Side-chain substitutions in a minibinder directed at a DUF6166 domain

The target was the DUF6166 domain-containing protein of Salinirubrum litoreum.

Target sequence: MYDENPTHRPPLTGYRGRYAHRHAIVERLPDRTRLSPARSRTLRTHSRGFEWGYAGSGPSQLGLAILLDYTRDEAVALDYYQAFTREVITGLDGTWELSTAEIDTVLRALGVTTPNRVTSRTAQERLDG

Starting sequence of the minibinder: MERLSDRETLRRLVELVFERNPHGSFFTNFRRVRALAKARGLPEDLFVEAYEEAYREYLRRRR

The predicted pose of the binder on its target:
């Protein structure tokens, strides 16, 4: 379980990816807590770790992990992570930052309702979405 | 009235960036238009709206 709730943690402003000692590290901003692949891998396993800048299993795991973390909605994450990966993760390079405003814009363009609303209703209505 | 003119200006900016960068990633093109819009003092909410609208159309054409 998280050690803090939203009222005790600074609001999420984005994610940052970088390499350290050949290991990909993704962190939430501004608090720099590490985004682990563990939760997303439990939901759907593509890779043990994160990669970016191309289409493949590492990037797919990252796309799923970011969407799951950001939306807190498993159905939305499953429904849209492949498109999110294609449009966002494949375009990342080296060290990068990805703001919540940028994620919101991509998700709305893909047809996802904003994170303030539960979008599982839409995914539930499609079931296969 | 200014909002309507701003929407049209933003639509043209987005179209020009997409035309000049037909294979640009979402983030590269988004950031290009944002920089141009900011330099012109155009409202952030209208920029986001215009970009989303154009990007949906762009995706449709690229598929």
């Amino acid at each position: 379980m998280y050690d803090e709730n939203p009222t005790h943690r600074p609001p999420l402003t984005g994610y940052r990816g970088r390499y350290a000692h050949r290991h990909a590290i993704v962190e939430r901003l501004p608090d720099r807590t590490r985004l682990s692949p563990a939760r997303s891998r439990t939901l759907r396993t593509h890779s043990r770790g994160f990669e970016w800048g191309y289409a493949g299993s590492g990037p797919s795991q990252l796309g799923l992990a970011i969407l799951l973390d950001y939306t807190r909605d498993e159905a939305v994450a499953l429904d849209y992570y492949q498109a999110f990966t294609r449009e966002v993760i494949t375009g990342l390079d080296g060290t990068w930052e990805l703001s919540t405003a940028e994620i919101d814009t991509v998700l709305r363009a893909l047809g996802v309702t904003t994170p303030n609303r539960v979008t599982s209703r839409t995914a539930q209505e499609r079931l296969d979405g | 009235m200014e909002r309507l003119s701003d929407r049209e200006t933003l639509r043209r900016l987005v179209e020009l960036v997409f035309e000049r960068n037909p294979h640009g990633s979402f983030f590269t093109n988004f950031r290009r238009v944002r920089a141009l819009a900011k330099a012109r003092g155009l409202p952030e909410d209208l920029f986001v709206e215009a970009y989303e609208e154009a990007y949906r159309e762009y995706l449709r054409r690229r598929r």

Every structure and binding outcome described here was predicted by computation rather than measured.

The first step combined S25T, in a binder loop, with Y55W, in helix 3. The starting design had no reliable placement on the target, so neither old residue had assignable contacts. Together, the substitutions produced a predicted gain in binding. T25 lay against the target's E87 and hydrogen-bonded to its backbone, while W55 packed against E87, A109 and L110. The larger ring may have covered this helical surface better, although the contributions of the two substitutions could not be separated. This variant became the template, the best design so far and the basis for further changes.

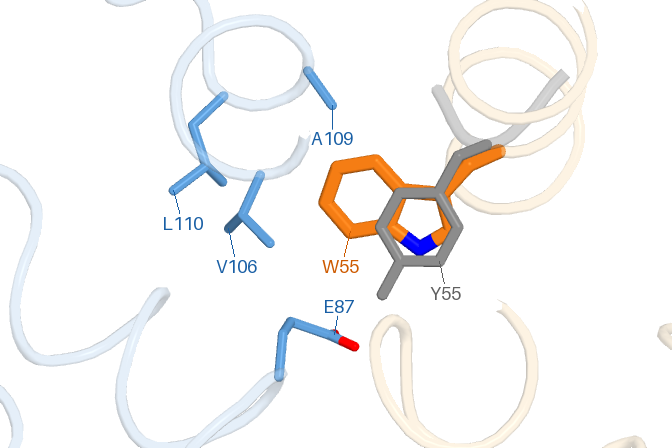
Y55W beside target residues E87, V106, A109 and L110, with the old side chain in gray, the new one in orange and the target's residues in blue. Each close-up shows one of several predicted models, with close polar atoms joined by dashes; only those that persist from model to model count as bonds in the text.

The next step paired F30M and R31Q in helix 2. F30 had rested on the target's E102 and T105, and R31 had formed a salt bridge with E102 and a hydrogen bond to the backbone of E97. With both substitutions, the predicted hold on the target loosened. The binder could no longer be placed reliably, perhaps for want of the ring, the positive charge or both, and the template was kept.

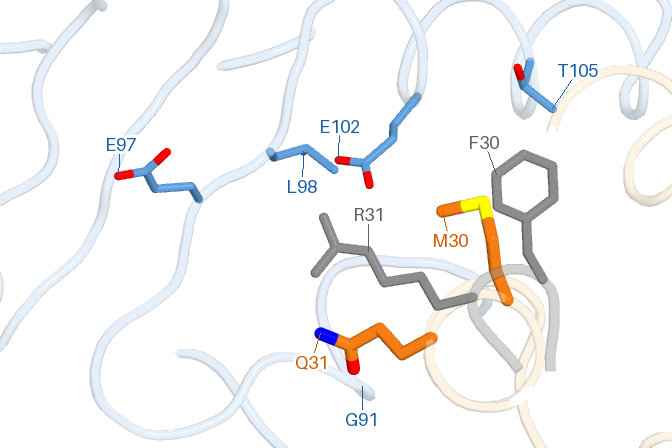
F30M and R31Q with target residues G91, E97, L98, E102 and T105.

F30Q then altered only the ring that lay on the target's E102 and T105. Once it was introduced, the design became a much weaker binder in the prediction. No dependable pose remained. A flexible, polar glutamine probably could not reproduce the broad nonpolar face of phenylalanine.

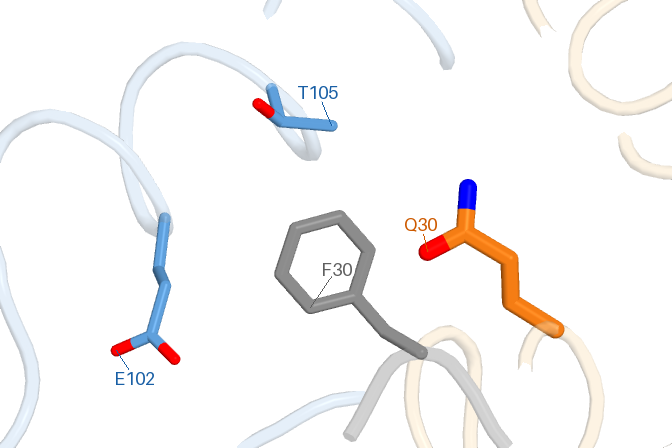
F30Q with target residues E102 and T105.

In helix 3, V48I lengthened a side chain that only grazed the target's T105 and R108. Introduced into the template, it produced no net change in predicted binding. I48 brushed R108 alone, and W55 lost its packing against A109 and L110. Position 48 seemed too peripheral for an extra methyl group to help, and valine was retained.

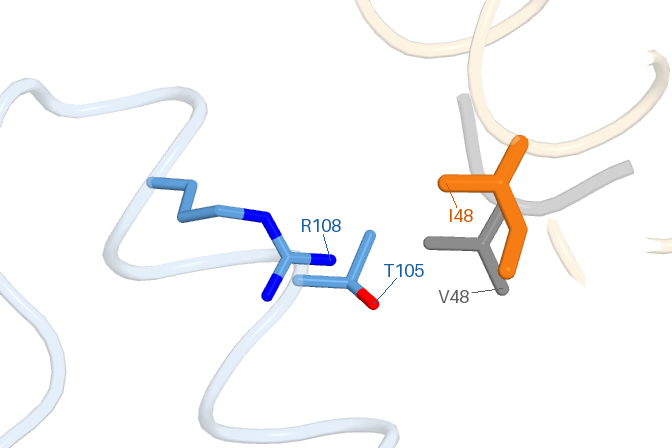
V48I with target residues T105 and R108.

F27D replaced a helix 2 ring that packed against the target's V88, L92, L98 and E102, at a position whose backbone hydrogen-bonded to that of E87. With aspartate there, the modelled hold loosened sharply. The variant had no well-defined pose, probably because burying a carboxylate among nonpolar side chains, and near a glutamate, was costly.

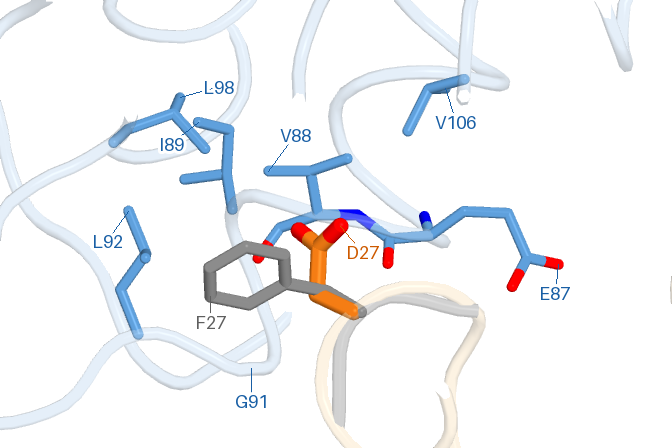
F27D, superimposed on the earlier design's pose, with target residues E87, V88, I89, G91, L92, L98 and V106.

R31P exchanged the arginine that reached the target's E97 backbone and E102 side chain. Once proline was introduced, the design was predicted to be a far weaker binder. Its placement became uncertain. Proline could supply neither polar interaction and, lacking a backbone amide hydrogen, may also have distorted helix 2.

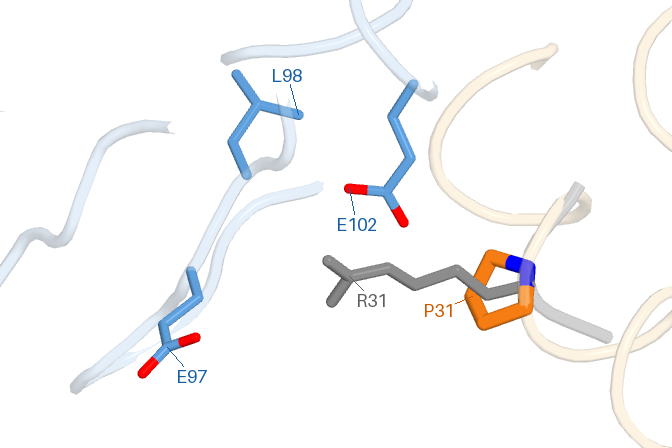
R31P, superimposed on the earlier design's pose, with target residues E97, L98 and E102.

The following step was F26D, also in helix 2. F26 had packed against the target's E87, T105 and V106 and made a backbone hydrogen bond to E87. The substitution produced a large loss in computed binding, and no credible complex emerged. Aspartate presumably left the surface around V106 uncovered while bringing a like charge close to E87.

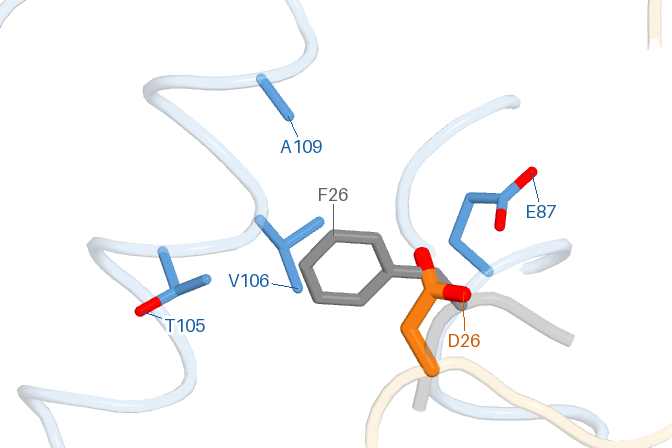
F26D with target residues E87, T105, V106 and A109.

F30L put an aliphatic side chain in place of the ring on the target's E102 and T105. With leucine, the predicted hold loosened, and the pose was again unresolved. The loss was smaller than with glutamine, which suggested that nonpolar character counted here but did not make up for the size and flat shape of phenylalanine.

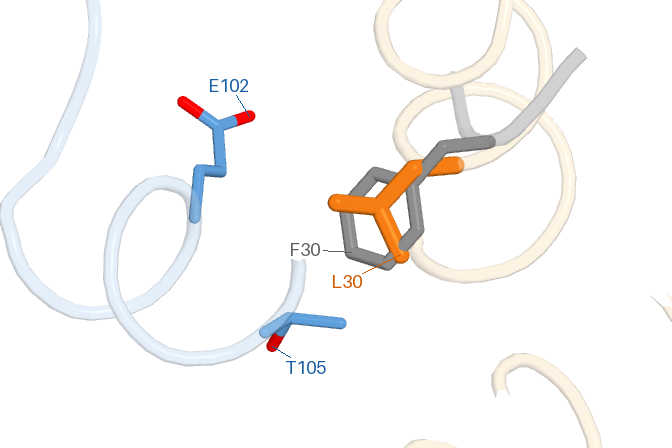
F30L with target residues E102 and T105.

F26K was next combined with R62S. F26 had sat against the target's E87, T105 and V106, whereas R62, at the end of helix 3, had made only marginal contact with E87. Once both were introduced, the design became a much weaker binder in the model, with no settled position on the target. The missing ring was the likelier cause, given the aspartate result, but an effect of R62S could not be excluded.

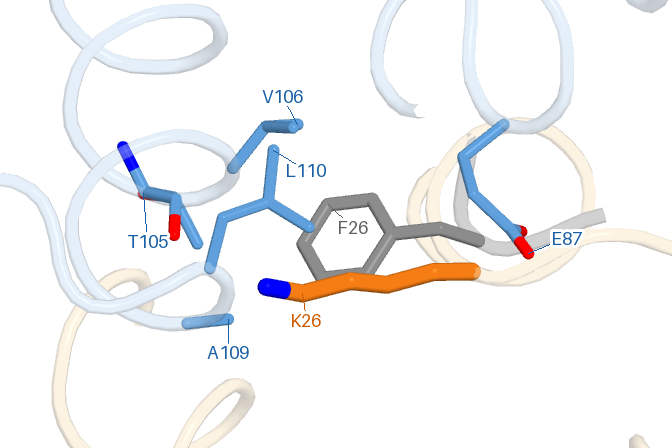
F26K, superimposed on the earlier design's pose, with target residues E87, T105, V106, A109 and L110.

F26N placed a neutral amide at the same contact with the target's E87, T105 and V106. Introduced into the template, it produced a large predicted loss in binding, and the binder could not be positioned with confidence. Because asparagine is uncharged, repulsion alone was unlikely to explain the results at position 26; loss of nonpolar bulk fitted all of them.

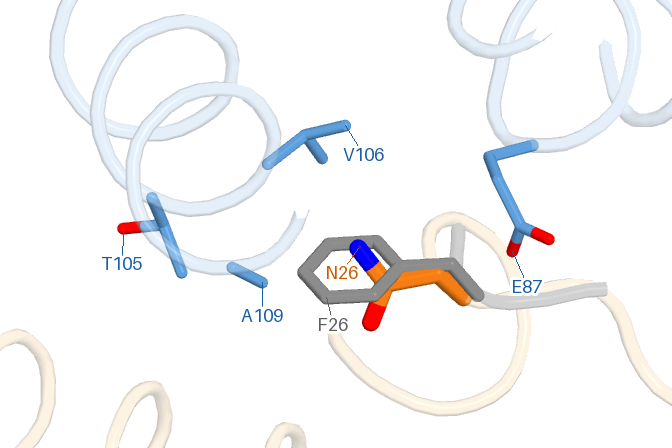
F26N with target residues E87, T105, V106 and A109.

The next step joined R34P in helix 2 to E52R in helix 3. R34 had formed a salt bridge with the target's E102, and E52 had packed against T105 and R108 and paired with the charge of R108. With these substitutions, the computed hold loosened greatly, leaving no reliable pose. The lost salt bridges, a proline within a helix and an arginine facing R108 were all plausible causes.

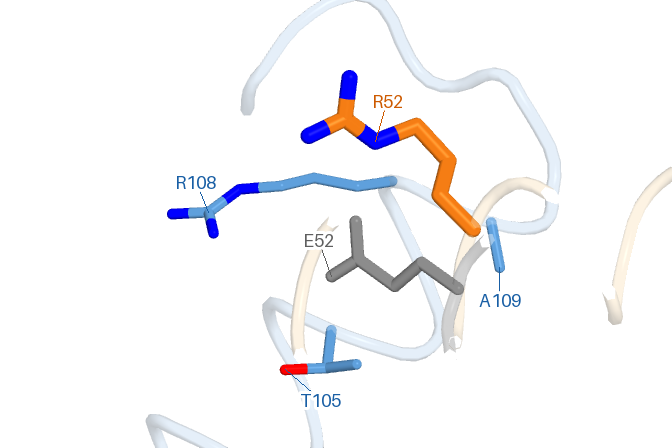
E52R with target residues T105, R108 and A109.

F27L substituted leucine for the ring that contacted the target's V88, L92, L98 and E102. Once it was introduced, the design was predicted to be a far tighter binder. L27 kept the backbone hydrogen bond to E87 and the packing on V88, L92 and L98, and neighbouring F26 gained a hydrogen bond between its backbone and that of E87. The smaller, still hydrophobic side chain may have let the start of helix 2 seat more closely. This variant became the template.

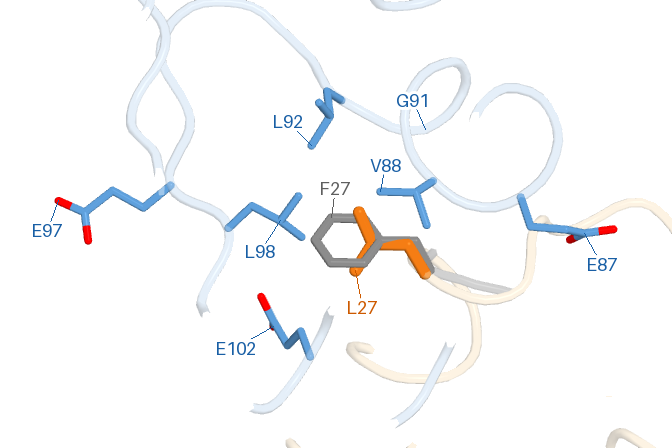
F27L with target residues E87, V88, G91, L92, E97, L98 and E102.

L27K then replaced the leucine lying on the target's V88, L92 and L98. Introduced into the new template, it produced a large loss in predicted binding, and a defined pose was no longer found. Taken with the aspartate result, this implied that the patch tolerated neither sign of charge.

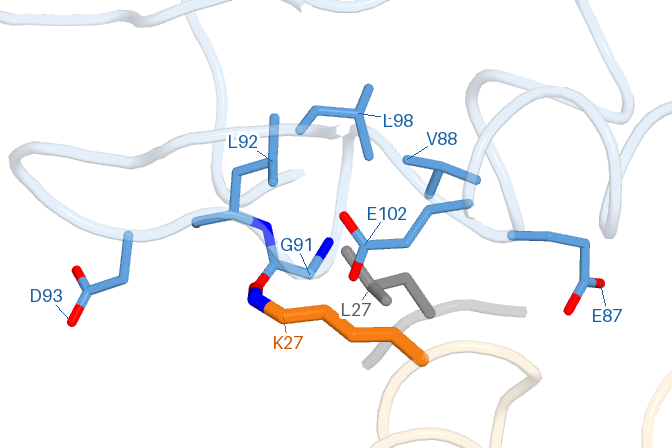
L27K, with target residues E87, V88, G91, L92, D93, L98 and E102.

F26Y and F30E were made together. In this template F26 hydrogen-bonded to the target's E87 through its backbone and packed against E87, T105, V106 and A109, while F30 lay on T105. With the pair, the modelled hold loosened markedly, and the placement was unreliable. Glutamate near the target's E102 could have sufficed, so the step did not establish whether tyrosine was acceptable at position 26.

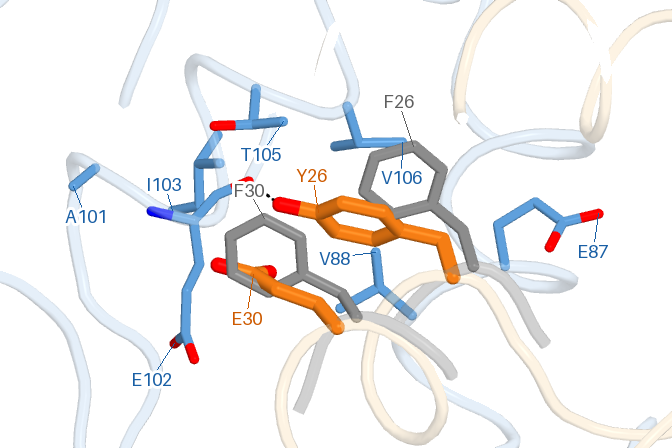
F26Y and F30E with target residues E87, V88, A101, E102, I103, T105 and V106.

Another step combined F30Y, at the contact with the target's T105, and V48G, at the faint contact with T105 and R108. Once both were introduced, the design became a far weaker binder by prediction. Y30 packed on E102 and T105, G48 remained marginal, and the binder's R56 gained packing on A109. However, T25 lost its hydrogen bond to E87, and T28 and E52 lost their packing on G91 and T105, respectively. The added hydroxyl may have shifted the binder, or glycine may have destabilized helix 3.

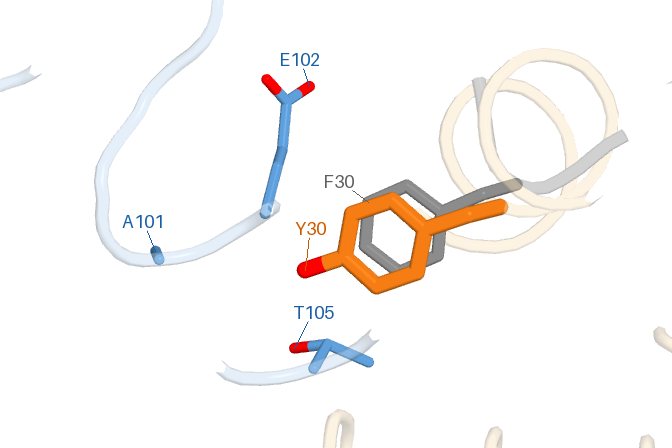
F30Y with target residues A101, E102 and T105.

R31N shortened and neutralized the side chain that engaged the target's E97 backbone and E102. On its own, it produced a large loss in computed binding. N31 scarcely reached E102, and the binder's R56 lost a hydrogen bond to the backbone of R108. Position 31 appeared to need the length and charge of arginine, which glutamine and proline had also failed to match.

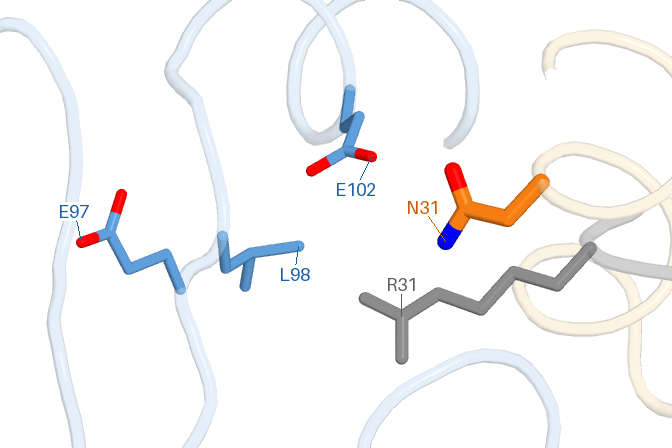
R31N with target residues E97, L98 and E102.

E52I replaced the glutamate that packed on the target's T105 and R108 and formed a salt bridge with R108. With isoleucine, the predicted hold tightened. I52 packed against T105, R108 and A109, and the binder's R56 gained packing on A109 and a hydrogen bond to its backbone. Nonpolar contact with this helix was apparently worth more than a salt bridge that water could compete for. The variant was adopted as the template.

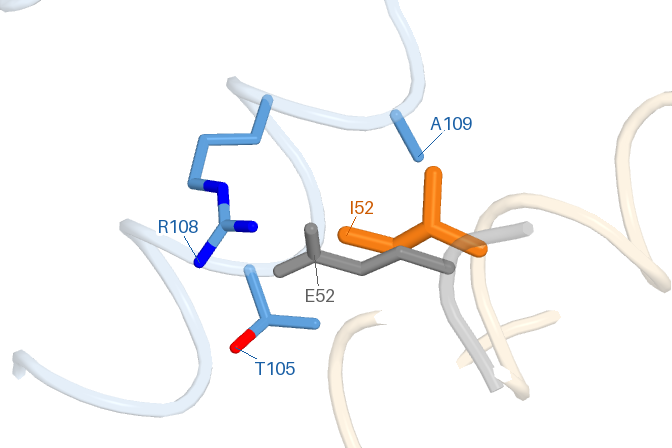
E52I with target residues T105, R108 and A109.

T28Q lengthened a helix 2 residue that rested on the target's G91. Once it was introduced, the design was predicted to be neither a tighter nor a weaker binder. Q28 kept the packing and added a hydrogen bond to the G91 backbone, whose benefit may have been offset by the cost of ordering a flexible side chain. Threonine was retained.

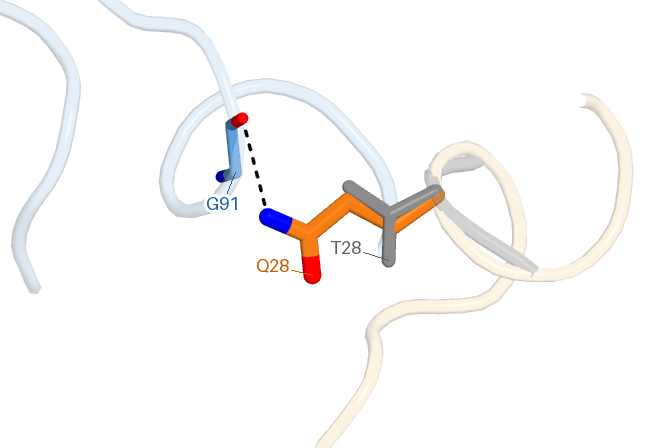
T28Q with target residue G91.

K38R in helix 2 was paired with R56Q in helix 3. K38 had no persistent target contact, whereas R56 packed on the target's A109 and hydrogen-bonded to the backbones of R108 and A109. Introduced into the template, the pair produced no net change in predicted binding. R38 likewise made no lasting contact, and Q56 kept only the hydrogen bond to A109, which suggested that the other contacts of R56 were dispensable. Neither substitution was carried forward.

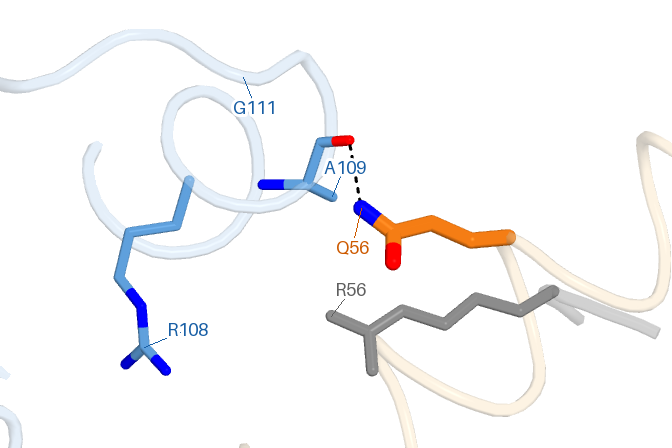
R56Q with target residues R108, A109 and G111.

The best design overall therefore carried S25T, F27L, E52I and Y55W. It was predicted to bind far better than the starting design, through a confidently modelled interface.

Final sequence: MERLSDRETLRRLVELVFERNPHGTFLTNFRRVRALAKARGLPEDLFVEAYIEAWREYLRRRR

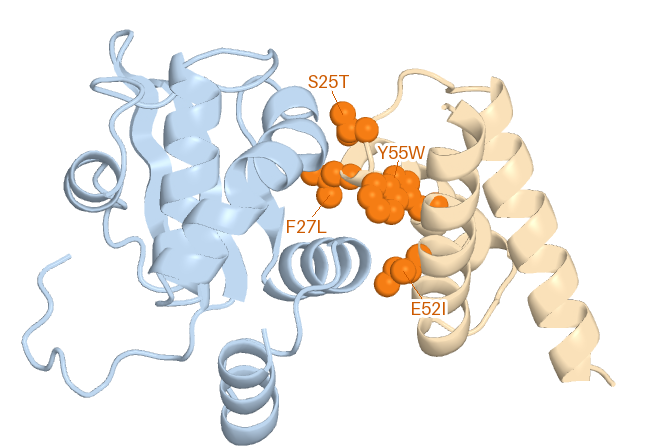
The final complex, with the target in pale blue, the binder in pale orange and the side chains that differ from the start as orange spheres.

Taken together, the predictions favored a binder that set the start of helix 2 against the target's E87, with hydrogen bonds from binder positions 25 to 27 and nonpolar side chains on either side. Position 26 favored phenylalanine over E87, T105, V106 and A109. Position 27 favored leucine over the bulkier phenylalanine, and in the final model it packed against V88, L98 and E102. Position 30 favored phenylalanine on T105. Beside this core, arginines at positions 31 and 34 paired with the target's E102, although only R31 was tested alone. Along helix 3, the predictions favored isoleucine at position 52 against T105, R108 and A109, with W55 on E87 and A109 and a salt bridge from R62 to E87 completing the modelled surface. Positions 28, 38, 48 and 56 tolerated modest changes without benefit. The predictions disfavored charged or small polar residues in place of F26 or L27, smaller or polar replacements for F30, and loss of the long cationic side chain at position 31, and every variant that put proline or glycine into a contacting helix fared poorly.